The binder covers a surface of helices and loops on an Hpt domain-containing protein from Rhodobacterales, where exposed hydrophobic side chains and prolines lie among acidic residues. It is a helical minibinder of 86 residues. All structures and binding outcomes described here are computed predictions, and none comes from an experiment.

Target sequence: MFDTTPDVTAFGVVPSTPLGELRSFSGACQDALLDSAGLLGGSAGLRIAHIVLDGLAQPAKPSRRTMRALDELLELLRLDHVHDPSSIEAELFAAIDPSSTCVEEICLLADQLSDLLDTYREADAVDECSGRRAAA

Starting binder sequence: SSLLEEYARRRGRREIMERWFDRLIKFFEFVDSEEGREKGLERRGRENFRRFRRRIIENYPDFLEEFRENNPEEFEEFLRLVRRFG

Backbone model:
Amino acid sequence: MFDTTPDVTAFGVVPSTPLGELRSFSGACQDALLDSAGLLGGSAGLRIAHIVLDGLAQPAKPSRRTMRALDELLELLRLDHVHDPSSIEAELFAAIDPSSTCVEEICLLADQLSDLLDTYREADAVDECSGRRAAA
Amino acid sequence: SSLLEEYARRRGRREIMERWFDRLIKFFEFVDSEEGREKGLERRGRENFRRFRRRIIENYPDFLEEFRENNPEEFEEFLRLVRRFG
């Protein structure tokens, strides 16, 4: 669908869709996402981040597997499980110096990813709703 | 990266940092809980809380006052952590 404010794209930048913005984010922050996911979740965190990056690199719309991995990555970056006694994330996070600049970077990554996912899901839900109405 | 800095500028770094700070308060509350003590997190968590508090005071001097104004209940939890951990 068309963006209602196209003026920011006037200098040869292709107008971005929500999916395009999500892909651009993942590419620009690829190393930071991998580093953060490994720091916060170990090898399991790295696997989640790789599923996300690989899934977003595909030309097709993200699969359910990719979307689930995006949710898991966001939960990891937001520290959703650091208070869960069954999770190793508390032990991994306790080893991190929270005064380091990497913790602030993780916060920015989480916040931007959350906004991009929300925007993508809202747009995708509208497209699915429109498709179902047309089929009816 | 420059993409993250642009995002922080546009979105409002203070609001992003308030969510970050709230998450860290909740983590340190877990460290102080029975479950956190059973996982052996208390000593390292106490040391890290002191470093975290020092960084905020030194690098973001207006942040705690603004956080208190916007998040009074969470600020009270932070004060409890200060009393517990220093």
């Amino acid at each position: 669908m068309f963006d209602t404010t196209p003026d920011v794209t006037a200098f040869g930048v292709v107008p971005s869709t929500p999916l395009g913005e999500l892909r651009s984010f993942s590419g620009a922050c690829q190393d930071a996402l991998l580093d953060s996911a490994g720091l916060l979740g170990g090898s399991a965190g790295l696997r989640i981040a790789h599923i996300v990056l690989d899934g977003l690199a595909q030309p097709a719309k993200p699969s359910r597997r990719t979307m689930r991995a995006l949710d898991e990555l966001l939960e990891l970056l937001r520290l959703d499980h650091v208070h869960d006694p069954s999770s190793i994330e508390a032990e991994l996070f306790a080893a991190i110096d929270p005064s380091s600049t990497c913790v602030e970077e993780i916060c920015l990554l989480a916040d931007q990813l959350s906004d991009l996912l929300d925007t993508y899901r809202e747009a995708d839900a509208v497209d699915e709703c429109s498709g179902r109405r047309a089929a009816a | 990266s420059s993409l993250l800095e642009e995002y922080a500028r546009r979105r409002g770094r203070r609001e992003i940092m308030e969510r970050w700070f709230d998450r860290l308060i909740k983590f340190f509350e877990f460290v102080d809980s029975e479950e956190g003590r059973e996982k052996g997190l208390e000593r390292r968590g106490r040391e890290n809380f002191r470093r975290f508090r020092r960084r905020i005071i030194e690098n973001y001097p207006d942040f705690l006052e603004e956080f208190r104004e916007n998040n009074p209940e969470e600020f009270e939890e932070f004060l409890r952590l200060v009393r517990r951990f220093g």

In the starting design, binder helix 1 lies against target F25, C29 and the helical stretch from E105 to D115. Helix 2 runs from that stretch across target F93 toward P85, where helix 3 also makes contact, and helix 4 follows the target loop around P98. Each trial makes one or more replacements in the baseline, meaning the best design so far.

Trial 1 makes the replacement L41F in binder helix 4, where the leucine only grazes target A90, E91 and A94. The variant is predicted to be a far weaker binder than the baseline. No reliable bound arrangement emerges, so there are no new contacts to inspect. The larger ring may lack room among its present neighbours.

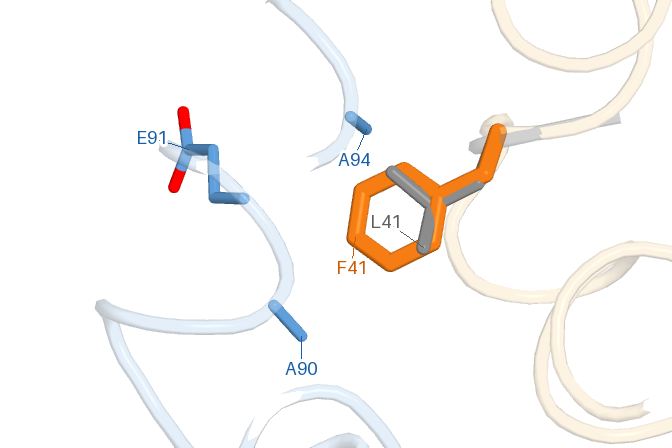
Binder replacement L41F beside target A90, E91 and A94, with the old side chain in gray, the new one in orange and target residues in blue. Each close-up shows one of several predicted models, with close polar atoms joined by dashes; the discussion ignores those that don't recur across predictions.

Trial 2 introduces Y7F in helix 1. The tyrosine hydrogen-bonds to target D111 and D115 and to the D111 backbone, while resting against D111 and Q112. Against the baseline, the computed result is far worse, and the binder cannot be placed with confidence. Since phenylalanine lacks only the hydroxyl, hydrogen bonding through that group probably helps anchor the helix.

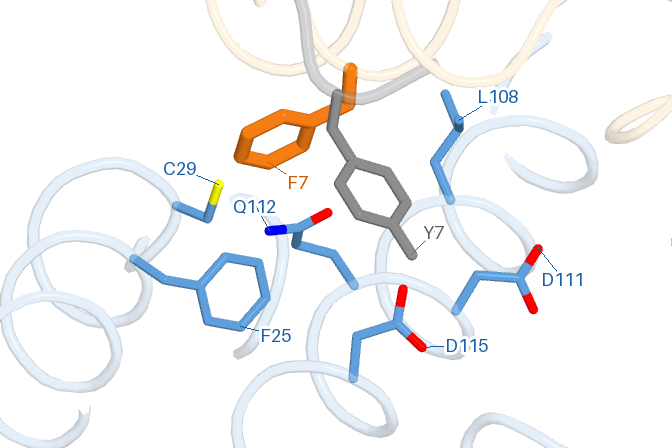
Binder Y7F with target D111, Q112 and D115 among the surrounding residues.

In trial 3, L4K changes a helix 1 leucine that nestles among target C29, E105, L108 and L109. In the model, the variant looks like a much worse binder than the baseline and has no dependable pose. Burying a charge in this largely nonpolar site is likely too costly, even with target E105 nearby.

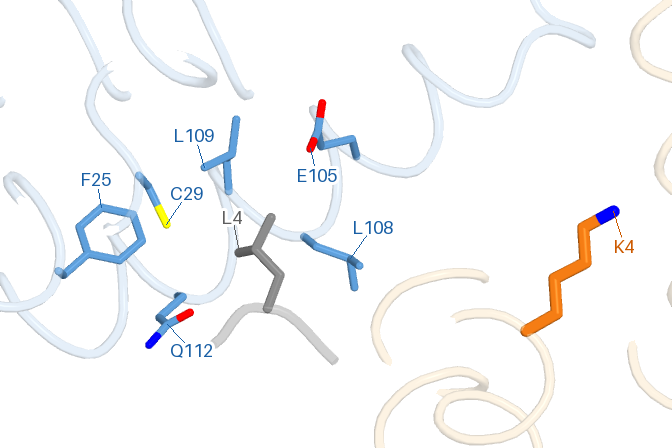
Binder L4K, laid onto the earlier design's pose, with target C29, E105, L108 and L109.

Trial 4 combines R19K and F30L in helix 2 with Y60L in a loop. Binder R19 forms a salt bridge with target D111, F30 lies against H83, P85 and A90, and Y60 hydrogen-bonds to E104. Predicted affinity is lower than that of the baseline. K19 keeps the bridge, but L30 gives up A90, L60 makes no lasting contact, and binder K39 loses its salt bridge to target E91. Any of these losses could contribute.

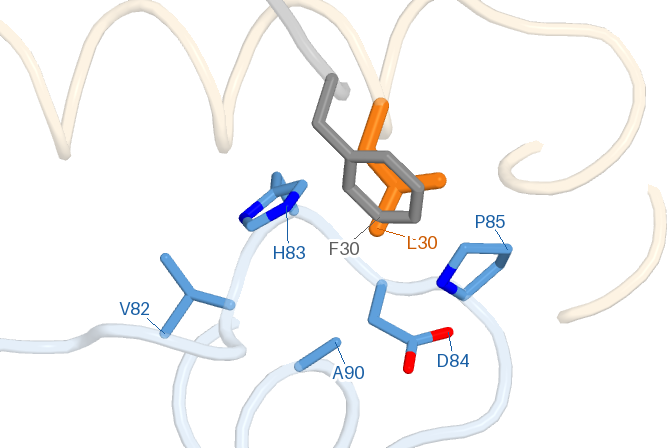
Binder F30L near target H83, P85 and A90.

Trial 5 makes R11K in helix 1, where the arginine pairs with target D115. The variant is predicted to be a stronger binder and becomes the baseline. Lysine forms the same salt bridge, so the contacts do not explain the gain.

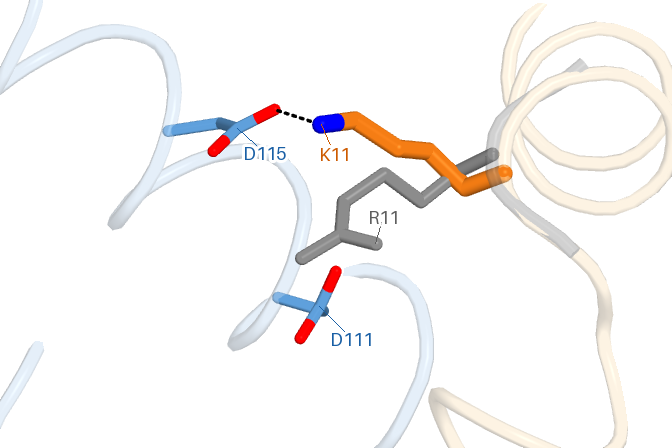
Binder R11K with target D111 and D115.

Trial 6 places E5Y in helix 1, at a glutamate that just brushes target L108. Relative to the baseline, the prediction is far worse, with no convincing bound position. So marginal a contact does not account for this, although losing a negative charge or adding a bulky ring might disturb the binder itself.

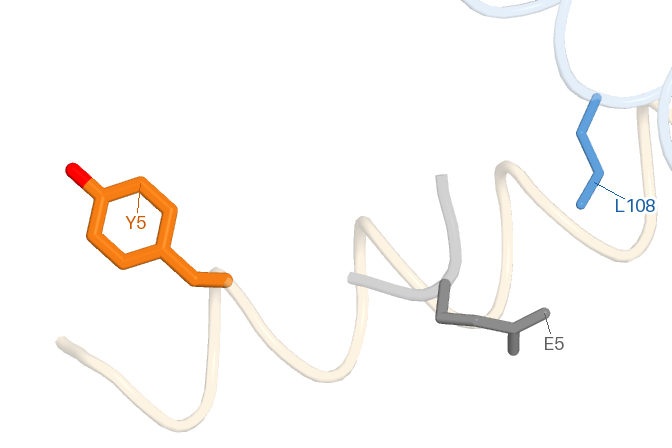
Binder E5Y, laid onto the earlier design's pose, beside target L108.

Trial 7 joins L24I and F27L in helix 2 with R55K in helix 4. Binder L24 touches target F93, and F27 covers V82, A90, F93 and A94. Binder R55 rests on target S99, hydrogen-bonds to its backbone and forms a salt bridge with E104. The modelled variant looks like a worse binder than the baseline. I24 still meets F93, but L27 misses both alanines, and K55 only hydrogen-bonds to the P98 backbone. Gains elsewhere, including binder L41 against target A94, apparently fail to compensate, though no single replacement can be blamed.

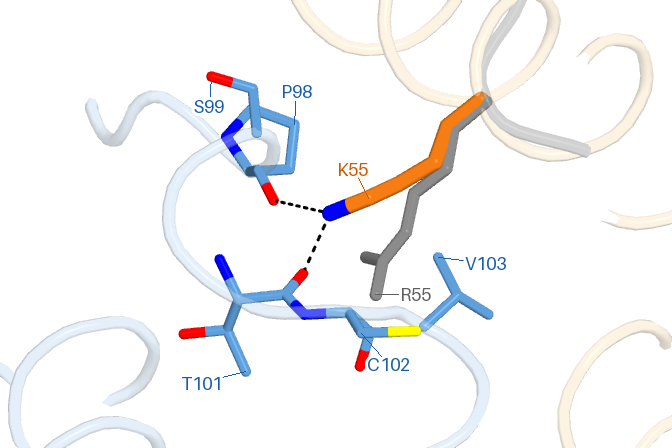
Binder R55K near target P98, S99 and V103, with the old binder laid onto the new pose.

In trial 8, R23N alters a helix 2 arginine that pairs with target D80 while lying close to the positive charge of target R78. Computed affinity falls below that of the baseline. N23 hydrogen-bonds to the R78 backbone but no longer engages D80, suggesting that the salt bridge is worth more than relief from the repulsion.

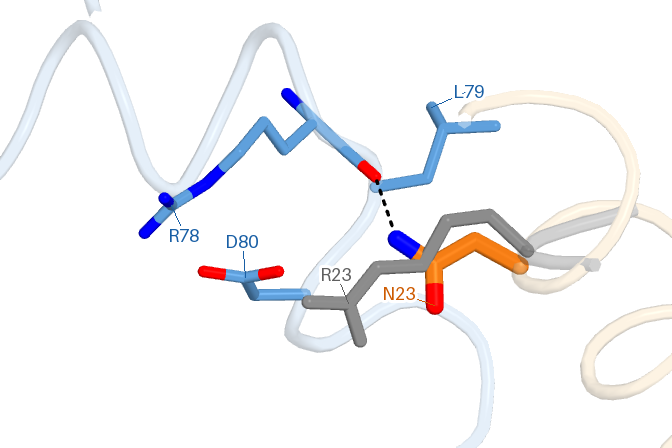
Binder R23N with target R78, L79 and D80.

Trial 9 makes F52A in helix 4, where the ring lies against target P98. The variant is expected to bind far more weakly than the baseline. Alanine still touches P98, but a methyl group offers much less surface than an aromatic face, which packs well against proline. The ring may also support the binder's own fold.

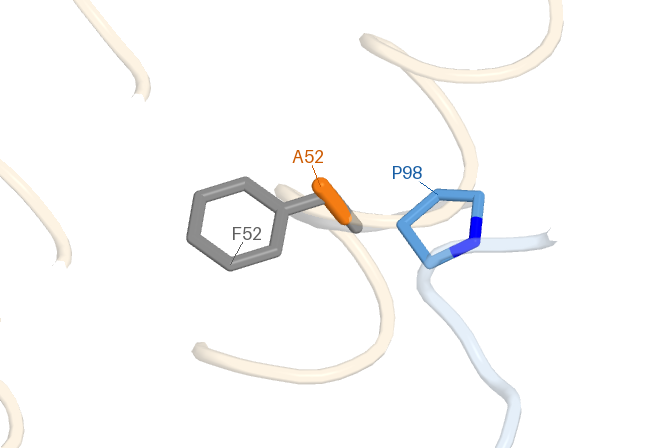
Binder F52A beside target P98.

Trial 10 combines Y7F, R23Q and R51L. Binder Y7 hydrogen-bonds to target D111 and D115, R23 pairs with D80 near R78, and R51 in helix 4 pairs with D97. Set against the baseline, the combination is computed to be far worse and yields no trustworthy pose. Y7F was already very damaging alone and may suffice here, leaving the effect of the other replacements unresolved.

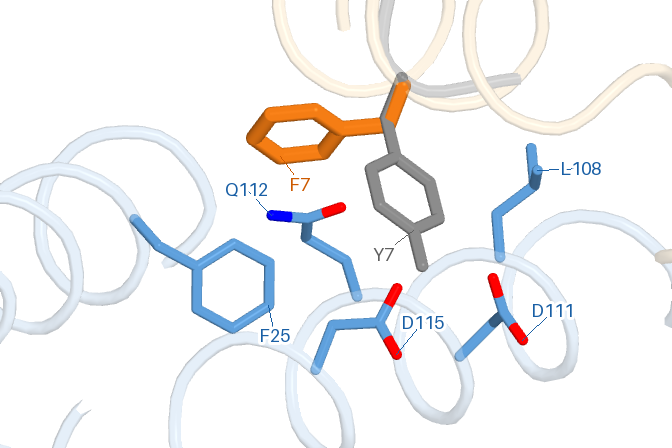
Binder Y7F with target F25, L108, D111, Q112 and D115.

Trial 11 brings together W20F, F30M and R55F. In helix 2, W20 contacts target L79, V103, I106 and C107, and F30 contacts H83, P85 and A90. In helix 4, R55 engages target S99 and E104. By prediction, the variant looks like a better binder than the baseline, and all three replacements are carried forward.

F20 exchanges target I106 for F93, M30 keeps H83 and P85 but leaves A90, and F55 settles against P98 and V103. Binder F52 and N48 also reach target F93, the latter through a backbone hydrogen bond, while binder K39 loses its bridge to E91. Closer nonpolar packing around F93 and P98 plausibly explains the gain, but the credit cannot be divided among the replacements.

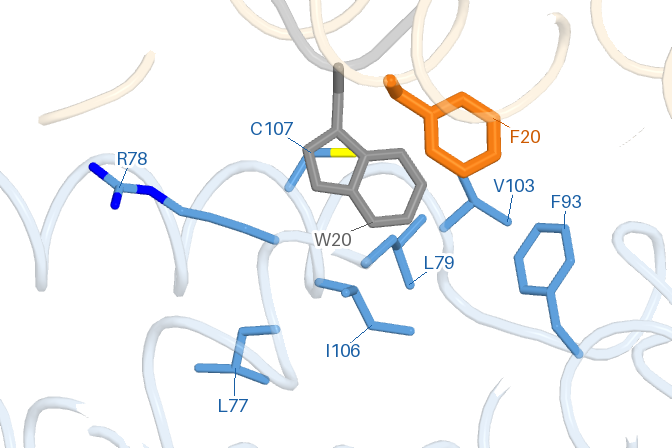
Binder W20F among target L79, F93, V103, I106 and C107.

Trial 12 introduces A8M in helix 1, where alanine sits against target L108. The variant's modelled affinity is lower than the baseline's. Methionine reaches no new partner, and binder N48 and F52 lose target F93, although R51 regains its bridge to D97. The longer side chain may shift the binder enough to loosen distant contacts.

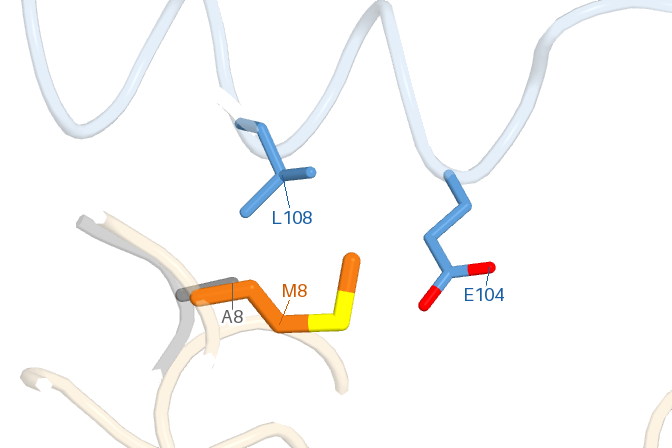
Binder A8M with target E104 and L108.

Trial 13 makes Y7E, R13E and F52E. Binder Y7 engages target D111, Q112 and D115, R13 in helix 2 forms a salt bridge with E104, and F52 lies against F93 and P98. The variant is predicted to be a far weaker binder than the baseline, and its placement is uncertain. The acidic target probably repels the added carboxylates, and both aromatic positions have already proved sensitive on their own.

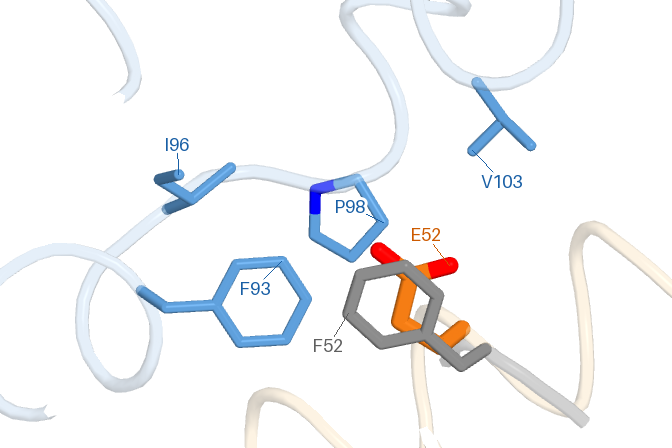
Binder F52E near target F93, I96, P98 and V103.

Trial 14 applies L41F to the current baseline, in which the leucine makes only glancing contact with target A94. Compared with that baseline, the computed result is better, and F41 is kept. The ring spreads over target P85, A90, E91 and A94, while binder N48 loses its hydrogen bond to the F93 backbone.

The same replacement fared far worse in trial 1, so its effect depends on the rest of the binder. One possibility is that F30M has freed space over target A90, though the intervening replacements are not tested separately with F41.

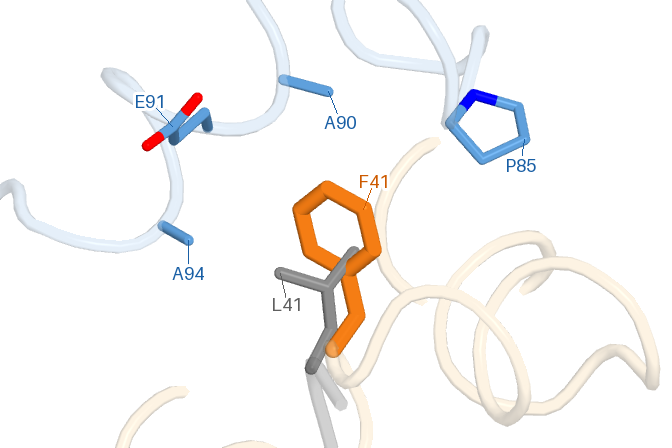
Binder L41F with target P85, A90, E91 and A94.

Trial 15 combines L4F, M17F and M30Y. Binder L4 sits among target C29, E105, L108 and L109, M17 in helix 2 skims V103, E104 and C107, and M30 touches H83 and P85. In the model, this looks like a much worse binder than the baseline. F4 retains only L108 and L109, F17 meets C107, and Y30 keeps the methionine's partners. Binder F41 loses target P85 and A90, and F20 loses F93. Crowding by the added rings is a likely cause, though their separate effects are unknown.

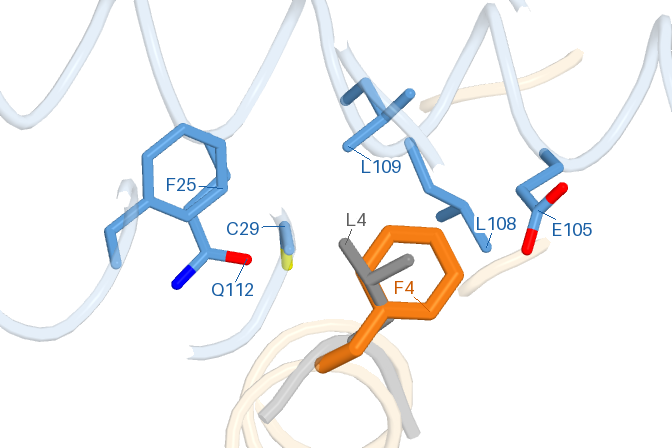
Binder L4F among target C29, E105, L108 and L109.

In trial 16, F41A replaces the ring that covers target P85, A90, E91 and A94. Affinity is predicted to drop relative to the baseline. Alanine has no persistent contact with the target, supporting the inference that the ring supplies useful packing once its surroundings accommodate it.

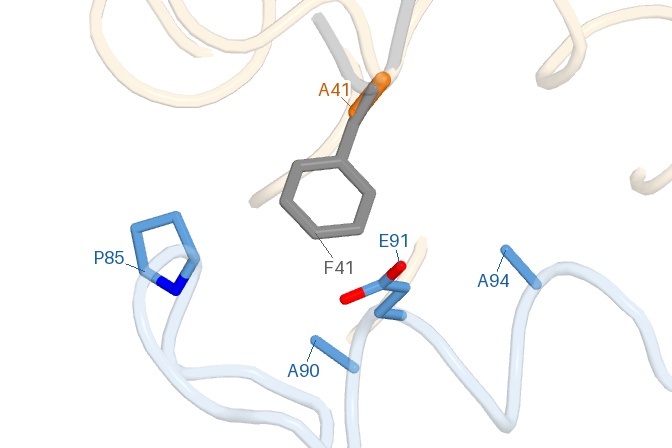
Binder F41A with target P85, A90, E91 and A94.

Trial 17 makes E35S in helix 3, where the glutamate rests against target P85. The variant is expected to be a weaker binder than the baseline. Serine still touches P85, but contacts shift elsewhere: binder F20 loses target F93 and R51 loses P98, while N48 gains I96 and P98. The local contact offers no explanation, although serine's lower helix propensity might alter how the binder sits.

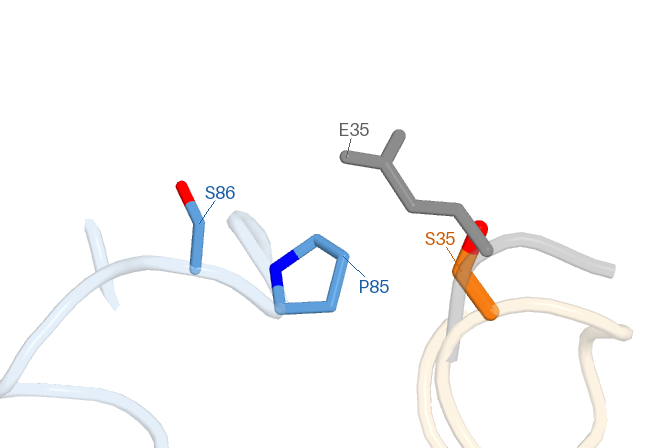
Binder E35S beside target P85 and S86.

The best design overall is the one from trial 14, carrying R11K, W20F, F30M, L41F and R55F. It is predicted to bind far better than the starting design, and its interface is modelled with confidence.

Final binder sequence: SSLLEEYARRKGRREIMERFFDRLIKFFEMVDSEEGREKGFERRGRENFRRFRRFIIENYPDFLEEFRENNPEEFEEFLRLVRRFG

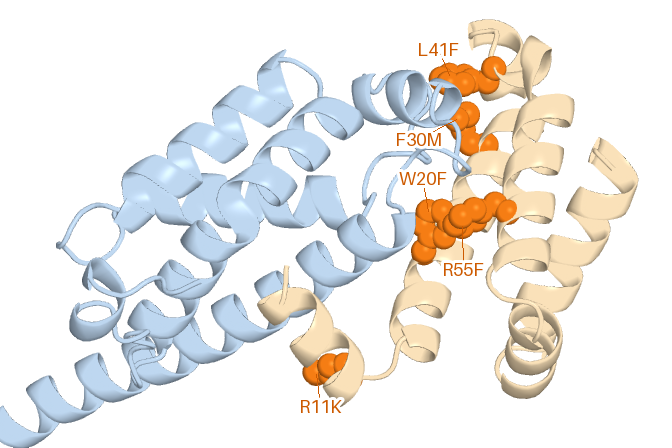
The whole final complex, with the target in pale blue, the binder in pale orange and side chains that differ from the start as orange spheres.

The predictions favor a binder that fits nonpolar side chains closely to this target's hydrophobic patches. In helix 1, that means leucine at position 4 against target C29, L108 and L109, and a small residue at 8. Phenylalanines at binder positions 20, 27, 52 and 55 cover the region around target F93, P98 and V103. Another at 41 suits target P85, A90 and A94 in the later design, which has a flexible methionine at 30.

Around this packing, the predictions favor partners for the target's acidic residues: tyrosine at binder position 7 for D111 and D115, lysine at 11 for D115, and arginine at 23 for D80. The best design also keeps binder R13 and Y60 for target E104 and R19 for D111, though none is tested alone, and glutamate is preferred to serine at 35. The changes to avoid are removing the hydroxyl at 7, placing a charge at 4, putting tyrosine at 5, trimming the rings at 41 or 52 to alanine, and probably adding acidic groups toward the target or bulk where the interface is already filled.